A tyrosine near the start of a helix is the most distinctive residue of this site on DprA, a DNA-processing protein from Campylobacterales. The site also includes the helix's hydrophobic face and a neighbouring strand. All structures and outcomes here are computed, and none comes from an experiment.

The target sequence, possibly a single domain, is: MIDKIDFHIKELDSMKKYPKELFYIGNKNILQKRKVSIVGSRKPNLYSQKMTHLLSQGLAQRDIVVVSGAAIGVDSIAHKAAKAQNTIAVVANGLDIKYPAINKRLIEEIETKGLMLSSYKEGEKARNYSFVQF

The starting design, a 65-residue minibinder, is: MKDLFLLLKEILGKVESPGGMFTDTVIVRDKDVPSDNPEDTYVEIKNGDKSVKMRLIDLEKLIQE

A model of the two together, with the target as the first chain:
């Protein structure tokens, strides 16, 4: 069920433009934890894959929420290595859209145990699916 | 990896932090061409407009020590 964040997120104050609306699915309480974003290539080489896993797992084991964009490649590896309860996905589409299709199960796990965030309304898609929107 | 947090803290401390983004960002990148060579892969650690870049193999050595 898509809902709307109704409180101020201090970490976003330094953005060029604080989003007018933030939508979420899942456990909004993990927004209070320290967060580190891991992003990267959609087609990482094997070494990049290994290291993404180690970094994300290490951060999550230290109670740091791993933030990424649910894209294929580095994003997916980071989310999976952190485990769903320790990760936030920030996406450039309305939360009614489960994109990319290959990540549908990952997205559903994050909706259930972690947190999905978007500044996009239902049905909206950005022209460029990049994490930098925040 | 008990030292991972301390290591990341040390690395982030070398980048002067002018202000927050939503999070500190770690970018895992291949070099300009596809390669499985560890020396061709690097990480960029960003905080706002500042970044530190290092070879990923060097970061791995620091994490494992």
């Amino acid at each position: 069920m898509i809902d709307k964040i109704d409180f101020h997120i201090k970490e976003l104050d330094s953005m060029k433009k604080y989003p007018k609306e933030l939508f979420y699915i899942g456990n909004k309480n993990i927004l209070q934890k320290r967060k580190v974003s891991i992003v990267g290539s959609r087609k990482p080489n094997l070494y990049s894959q290994k290291m993404t896993h180690l970094l994300s797992q290490g951060l999550a084991q230290r109670d740091i929420v791993v933030v990424s964009g649910a894209a294929i490649g580095v994003d997916s590896i980071a989310h999976k290595a952190a485990k769903a309860q320790n990760t936030i996905a920030v996406v450039a589409n309305g939360l009614d859209i489960k994109y990319p299709a290959i990540n549908k199960r990952l997205i559903e796990e994050i909706e259930t145990k972690g947190l999905m965030l978007s500044s996009y309304k239902e049905g909206e898609k950005a022209r460029n699916y990049s994490f930098v929107q925040f | 990896m008990k030292d991972l947090f301390l290591l990341l803290k040390e690395i982030l401390g070398k980048v002067e932090s002018p202000g927050g983004m939503f999070t500190d960002t770690v970018i895992v990148r291949d070099k300009d061409v596809p390669s499985d060579n560890p020396e061709d892969t690097y990480v960029e650690i960003k905080n706002g407009d500042k970044s530190v870049k290092m070879r990923l193999i060097d970061l791995e050595k620091l994490i494992q020590e």

Each step makes substitutions in the running best, initially this starting design, and is compared with it.

## Step 1: Leu4

Leu4, in the binder's first helix, rests against target Leu55, Gly58 and Arg62. What does p.Leu4Ile do?

It ranks better and becomes the running best. Ile4 keeps target Leu55 and Gly58 and trades Arg62 for Leu59, so its branched shape probably suits this hydrophobic patch more closely.

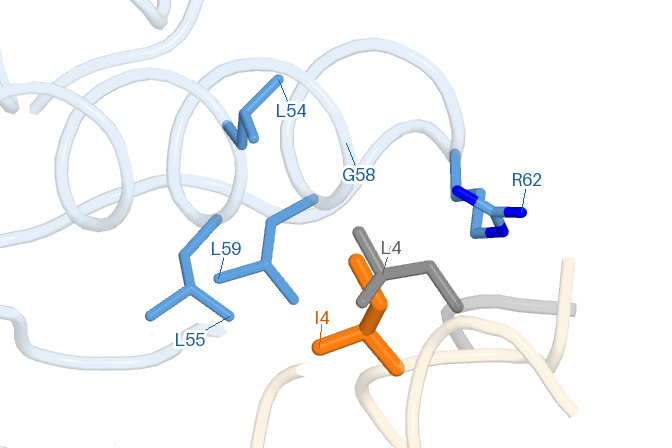
Position 4 in p.Leu4Ile beside target Leu55, Gly58, Leu59 and Arg62, with the old side chain gray, the new one orange and target residues blue. The close-ups each come from a single predicted structure, whose polar contacts are dashed; the text counts only contacts that most of the models share.

## Step 2: Ile4

Binder Ile4 now lies on target Leu55, Gly58 and Leu59. How does p.Ile4Ser fare?

The variant is a poorer predicted binder and is dropped. Ser4 makes no lasting contact, the binder shifts, and its Phe5 leaves target Ile64. Serine is probably too small and polar to cover the patch.

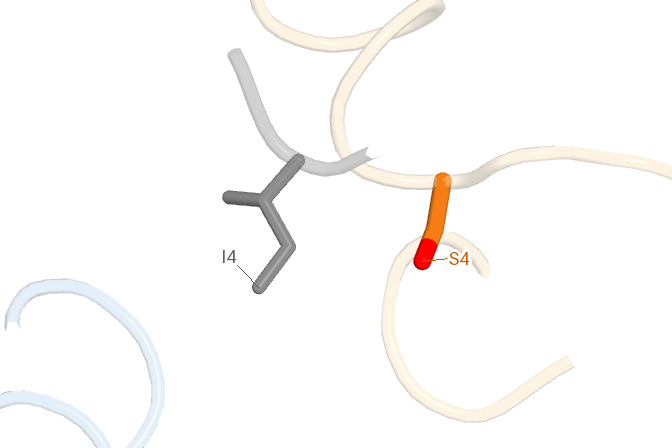
The binder at p.Ile4Ser, with no target residue near enough to draw.

## Step 3: Strands and second helix

Binder Val26 grazes target Ser37 and Val39, while Tyr42 has no steady partner. In the second helix, Leu56 meets target Tyr47 and Met51, and Ile57 brushes Tyr47. What follows from p.Val26Tyr/p.Tyr42Ile/p.Leu56Ala/p.Ile57Thr?

The set ranks worse and is discarded. Tyr26 lies against target Ser37, Ile42 stays off the interface, Ala56 keeps leucine's partners, and Thr57 rests on target Tyr47. Alanine may cover less hydrophobic surface, but no single substitution can be blamed.

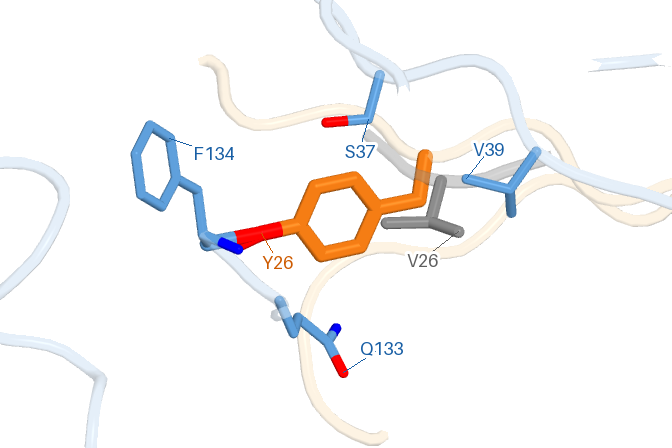
The p.Val26Tyr substitution with target Ser37, Val39, Gln133 and Phe134.

## Step 4: Thr25

Thr25, just before the binder's first strand, lightly touches target Ser37. What is the effect of p.Thr25Asp?

It is predicted to be very harmful and is not kept. The binder can no longer be placed reliably. A charge may be costly where the two chains come together.

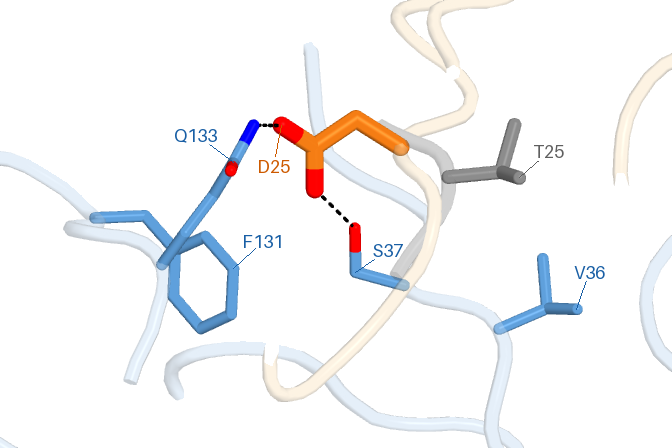
The p.Thr25Asp substitution with target Val36, Ser37, Phe131 and Gln133.

## Step 5: Asp36

Asp36, in a binder loop, touches target Leu46 and hydrogen-bonds to its backbone. How does p.Asp36Leu compare?

It ranks far worse, and Asp36 stays. No dependable binding position emerges. A leucine side chain cannot accept a hydrogen bond, so the loop has probably lost an anchor.

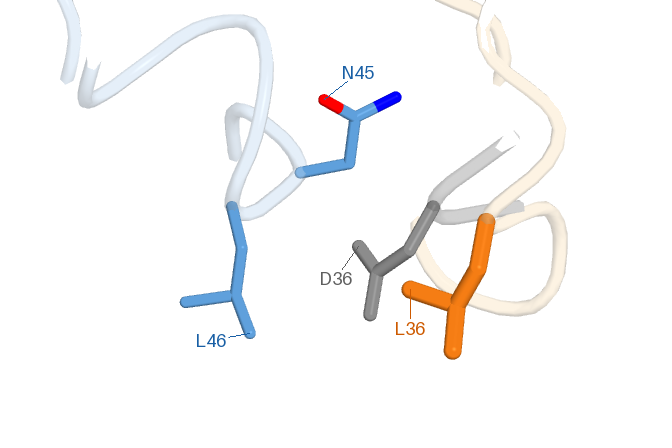
The p.Asp36Leu substitution with target Asn45 and Leu46.

## Step 6: Lys2

Lys2, near the binder's amino terminus, makes glancing contact with target Arg62. Where does p.Lys2Gln rank?

It ranks worse and is set aside. Gln2 forms a backbone hydrogen bond to target Arg62, but the binder moves and its Phe5 loses target Ile64. The lost packing may outweigh the new bond.

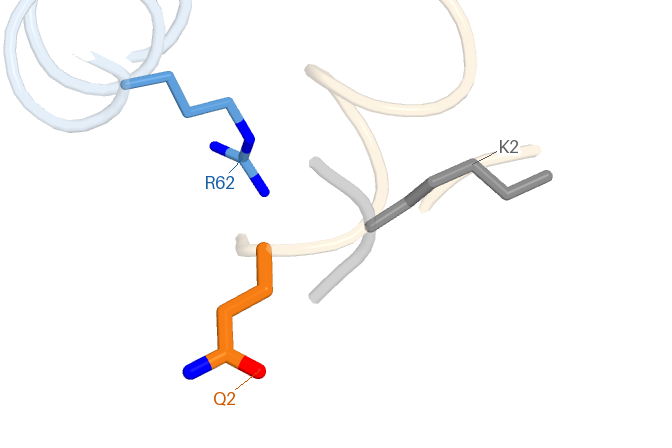
The p.Lys2Gln substitution with target Arg62.

## Step 7: First strand and second helix

Binder Val26 skims target Ser37 and Val39, and Arg29 has no regular contact. Binder Leu59 rests on target Leu55, while Glu60 hydrogen-bonds to target Tyr47 and lies against it and Met51. What comes of p.Val26Glu/p.Arg29Gln/p.Leu59Phe/p.Glu60Gln?

This is a much poorer predicted binder, and it is dropped. Its placement is too uncertain to read contacts from. Adding a charge at 26 and removing one at 60 are plausible causes, though neither is isolated.

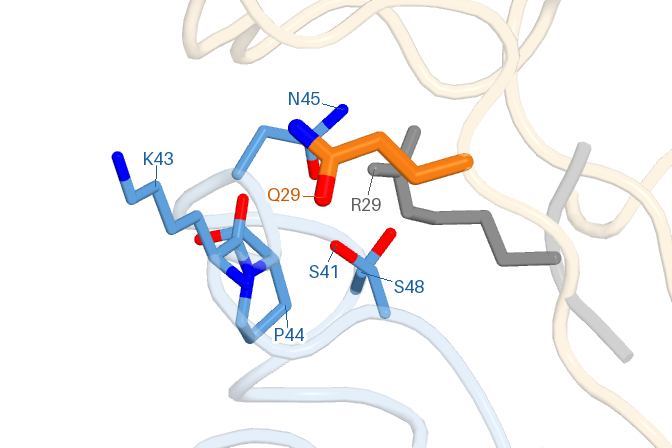
The p.Arg29Gln substitution with target Ser41, Lys43, Pro44, Asn45 and Ser48.

## Step 8: Val26

Binder Val26 still sits lightly against target Ser37 and Val39. What does p.Val26Asn do alone?

It ranks far worse and is discarded, with no trustworthy pose. Asparagine is polar and favors strands less than valine does, so it may unsettle the binder's strand beside the target's.

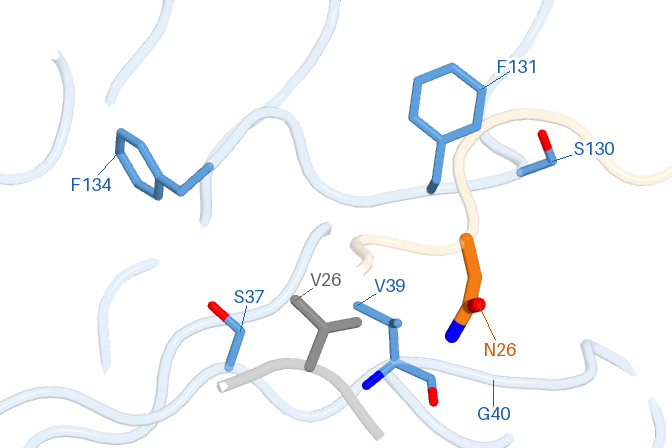
The p.Val26Asn substitution with target Ser37, Val39, Phe131 and Phe134.

## Step 9: Gly19

Gly19 lies in a binder loop without steady target contact. What happens with p.Gly19Gln?

The substitution is predicted to be harmful, so glycine stays. Gln19 finds no partner either, and contacts do not explain the result. The loop may need glycine's backbone freedom.

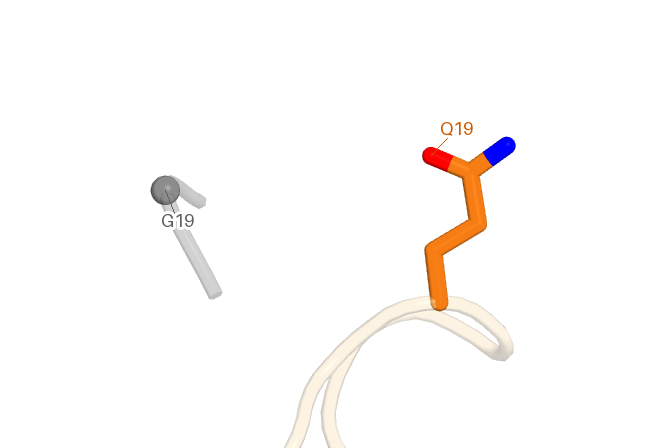
The binder at p.Gly19Gln, with no target residue within drawing range.

## Step 10: Ile27

Ile27, on the binder's first strand, just reaches target Val39. How does p.Ile27Ala fare?

The design ranks worse and is not kept. Its position on the target becomes uncertain. Alanine offers less hydrophobic surface and less support for a strand, and either could matter.

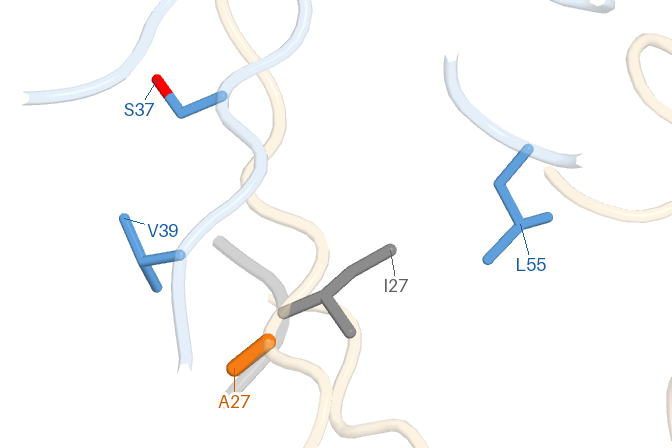
The p.Ile27Ala substitution with target Ser37, Val39 and Leu55.

## Step 11: Leu8

Leu8, in the binder's first helix, nestles against target Val36. What does p.Leu8Phe bring?

The result is a poorer predicted binder, so Leu8 remains. Phe8 only grazes target Val36, suggesting that the rigid ring fits less well despite its extra size.

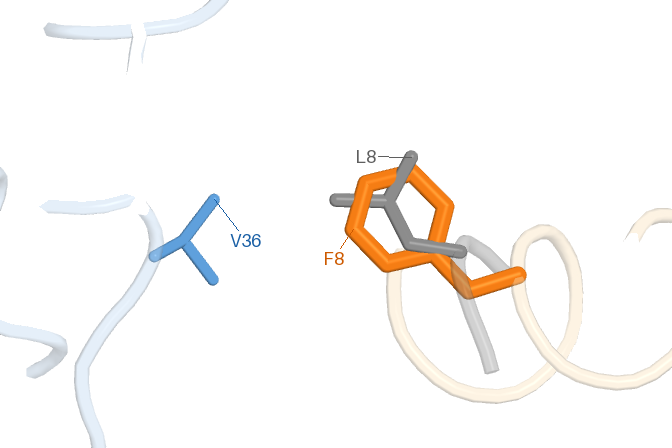
The p.Leu8Phe substitution with target Val36.

## Step 12: Asp3

Asp3, just ahead of the binder's first helix, lies against target Arg62. What is the effect of p.Asp3Arg?

It ranks worse and is dropped. The model cannot settle on a placement. Reversing the charge beside a target arginine probably turns attraction into repulsion.

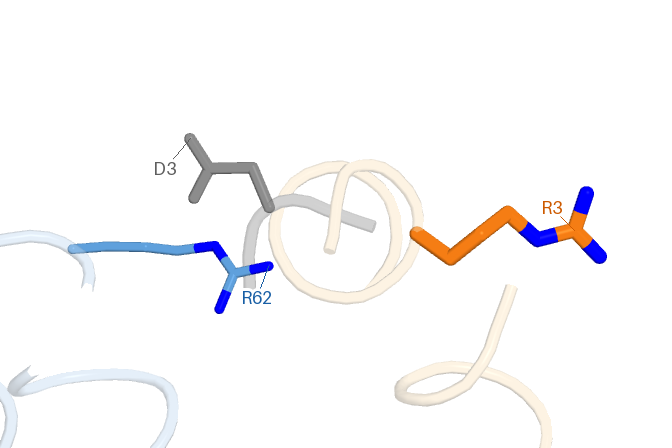
The p.Asp3Arg substitution with target Arg62.

## Step 13: Ile27 again

Binder Ile27 retains its slight contact with target Val39. How does p.Ile27Phe compare?

Phenylalanine is predicted to be harmful and is not carried forward. The pose is again unreliable. Since both smaller and larger side chains lose, this position seems to favor isoleucine's size and branching.

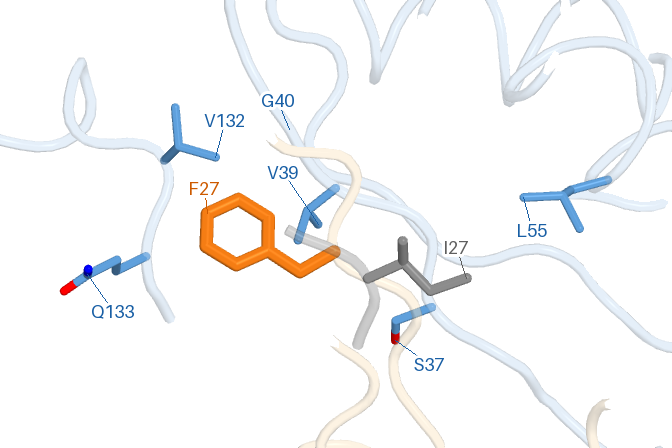
The p.Ile27Phe substitution with target Ser37, Val39, Leu55 and Val132.

## Step 14: Around the first strand

Binder Thr25 brushes target Ser37, Arg29 and Asp30 lack steady partners, and Ile57 grazes target Tyr47. What follows from p.Thr25Ile/p.Arg29Lys/p.Asp30Val/p.Ile57Thr?

The combination ranks better and becomes the running best. The binder shifts, bringing Ile25 against target Glu11, Lys35 and Phe134, Lys29 against target Val39, and Thr57 against target Tyr47. Val30 touches target Ser48 and pairs its backbone with target Val39, while binder Val28 now pairs with target Ser37.

The binder's strand appears to have slid into a new alignment along the target's. That pairing and the added packing may explain the gain, but the credit belongs to the set as a whole.

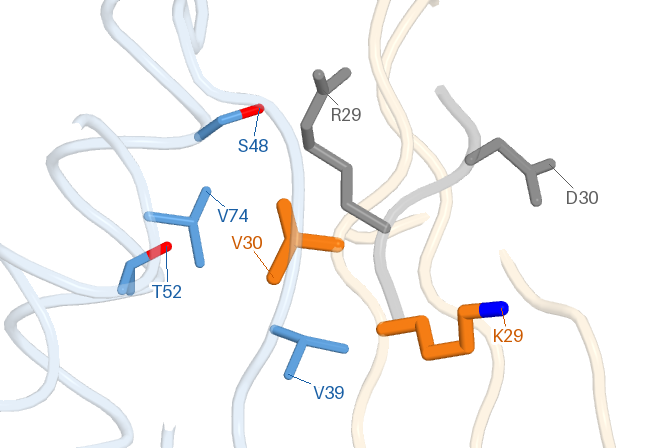
The p.Arg29Lys/p.Asp30Val substitutions with target Val39, Ser48, Thr52 and Val74.

## Step 15: Lys29 and the second helix

Binder Lys29 touches target Val39. Binder Leu56, Thr57 and Glu60 surround target Tyr47, Leu56 and Glu60 also reach Met51, and Glu60 forms a salt bridge with target Lys50. What does p.Lys29Arg/p.Leu56Val/p.Thr57Asp/p.Glu60Lys do?

It ranks far worse and is discarded. No credible pose remains. Lys60 could repel target Lys50, although the other substitutions may contribute.

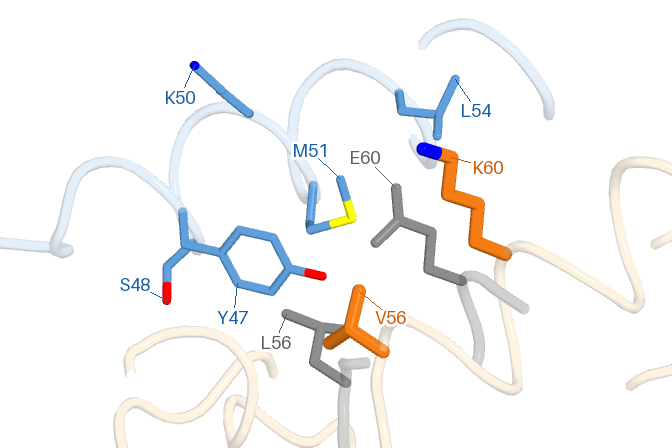
The p.Leu56Val/p.Glu60Lys substitutions with target Tyr47, Lys50, Met51 and Leu54.

## Step 16: Val26 again

Binder Val26 now makes backbone hydrogen bonds with target Lys35 and Ser37. What happens with p.Val26Phe?

The design is a far better predicted binder and takes over as the running best. Phe26 keeps the backbone link to target Ser37 and lies against Val36. Elsewhere, binder Asp3 gains a salt bridge with target Arg62 and binder Ile63 reaches target Leu54, while the Lys2 bond to target Arg62 and Thr41 packing against target Tyr47 are lost.

The ring probably covers hydrophobic surface that valine could not reach. Tyrosine was tried here in an earlier pose and alongside other substitutions, so the two results need not conflict.

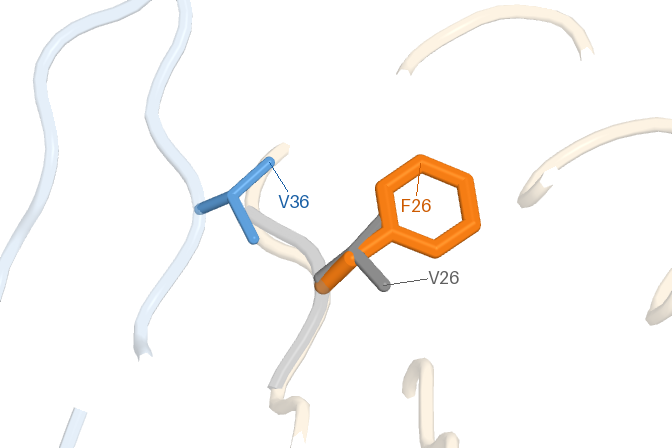
The p.Val26Phe substitution with target Val36.

## Step 17: Charges across the interface

Binder Lys2 skims target Arg62, Asp24 sits against the like-charged target Glu11, and Ile27 rests on target Ser37. Binder Glu60 engages target Tyr47, Lys50 and Met51. How does p.Lys2Asp/p.Asp24Glu/p.Ile27Glu/p.Glu60Leu fare?

The set is predicted to be very harmful and is dropped. Asp2 has no lasting contact, Glu24 stays against target Glu11, and Glu27 meets target Ser37 and Val39. Leu60 touches target Met51, Leu54 and Leu55 but gives up the bonds to Tyr47 and Lys50. Binder Asp3 also loses its salt bridge, and Ile4 moves off target Leu55. The lost polar bonds may outweigh the new packing, though the cause is not isolated.

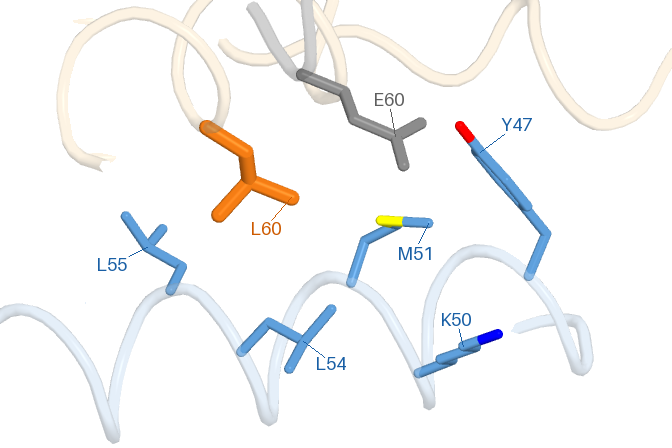
The p.Glu60Leu substitution with target Tyr47, Lys50, Met51, Leu54 and Leu55.

## Step 18: Glu60

Binder Glu60 hydrogen-bonds to target Tyr47, pairs with the charge of Lys50 and touches Met51. What does p.Glu60Tyr do alone?

It ranks far worse, and Glu60 stays. Tyr60 lies on target Met51 and Leu54 with neither polar bond. Binder Thr57 gains a hydrogen bond to target Tyr47, but binder Asp3 switches from target Arg62 to Arg34, and Ile4 leaves target Leu55. Every variant replacing Glu60 ranks far worse, suggesting that its carboxylate helps hold the binder in place.

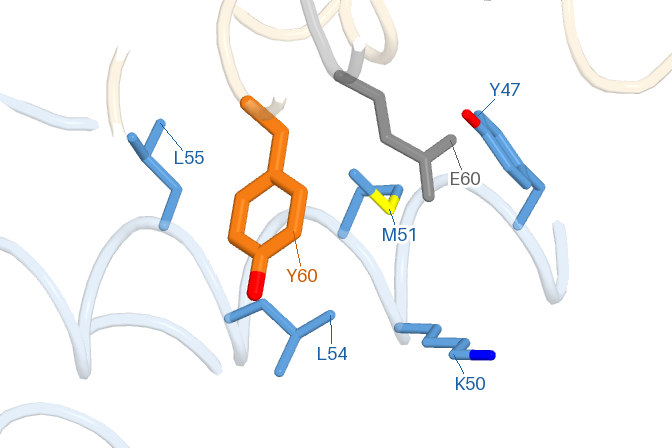
The p.Glu60Tyr substitution with target Tyr47, Lys50, Met51, Leu54 and Leu55.

## What the target wants

The best design overall comes from step 16 and carries p.Leu4Ile/p.Thr25Ile/p.Val26Phe/p.Arg29Lys/p.Asp30Val/p.Ile57Thr. It ranks far better than the starting design, and its interface is predicted with confidence.

Its sequence is: MKDIFLLLKEILGKVESPGGMFTDIFIVKVKDVPSDNPEDTYVEIKNGDKSVKMRLTDLEKLIQE

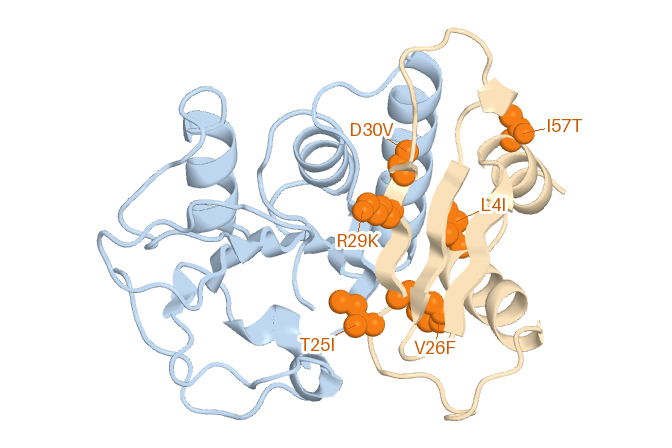
The final complex, with the target pale blue, the binder pale orange and side chains that differ from the start as orange spheres.

The predictions favor a binder strand that pairs through positions 26, 28 and 30 with the backbone of target Ser37 and Val39. In that alignment, phenylalanine at 26 covers target Val36. Ile25 and Val30 fit the same arrangement, though their individual worth is untested.

Along the target helix, the predictions favor isoleucine at binder position 4 against Leu55, Gly58 and Leu59. They also favor acidic side chains at 3, facing target Arg62, and at 60, joining target Tyr47 and Lys50. Binder Leu56 and Thr57 pack around that tyrosine.

Results from the earlier pose argue for keeping binder Leu8, Gly19, Ile27 and Asp36, and for avoiding serine at 4, aspartate at 25 and asparagine at 26. The predictions also disfavor a positive charge at 3 and any trade of the Glu60 carboxylate for hydrophobic bulk.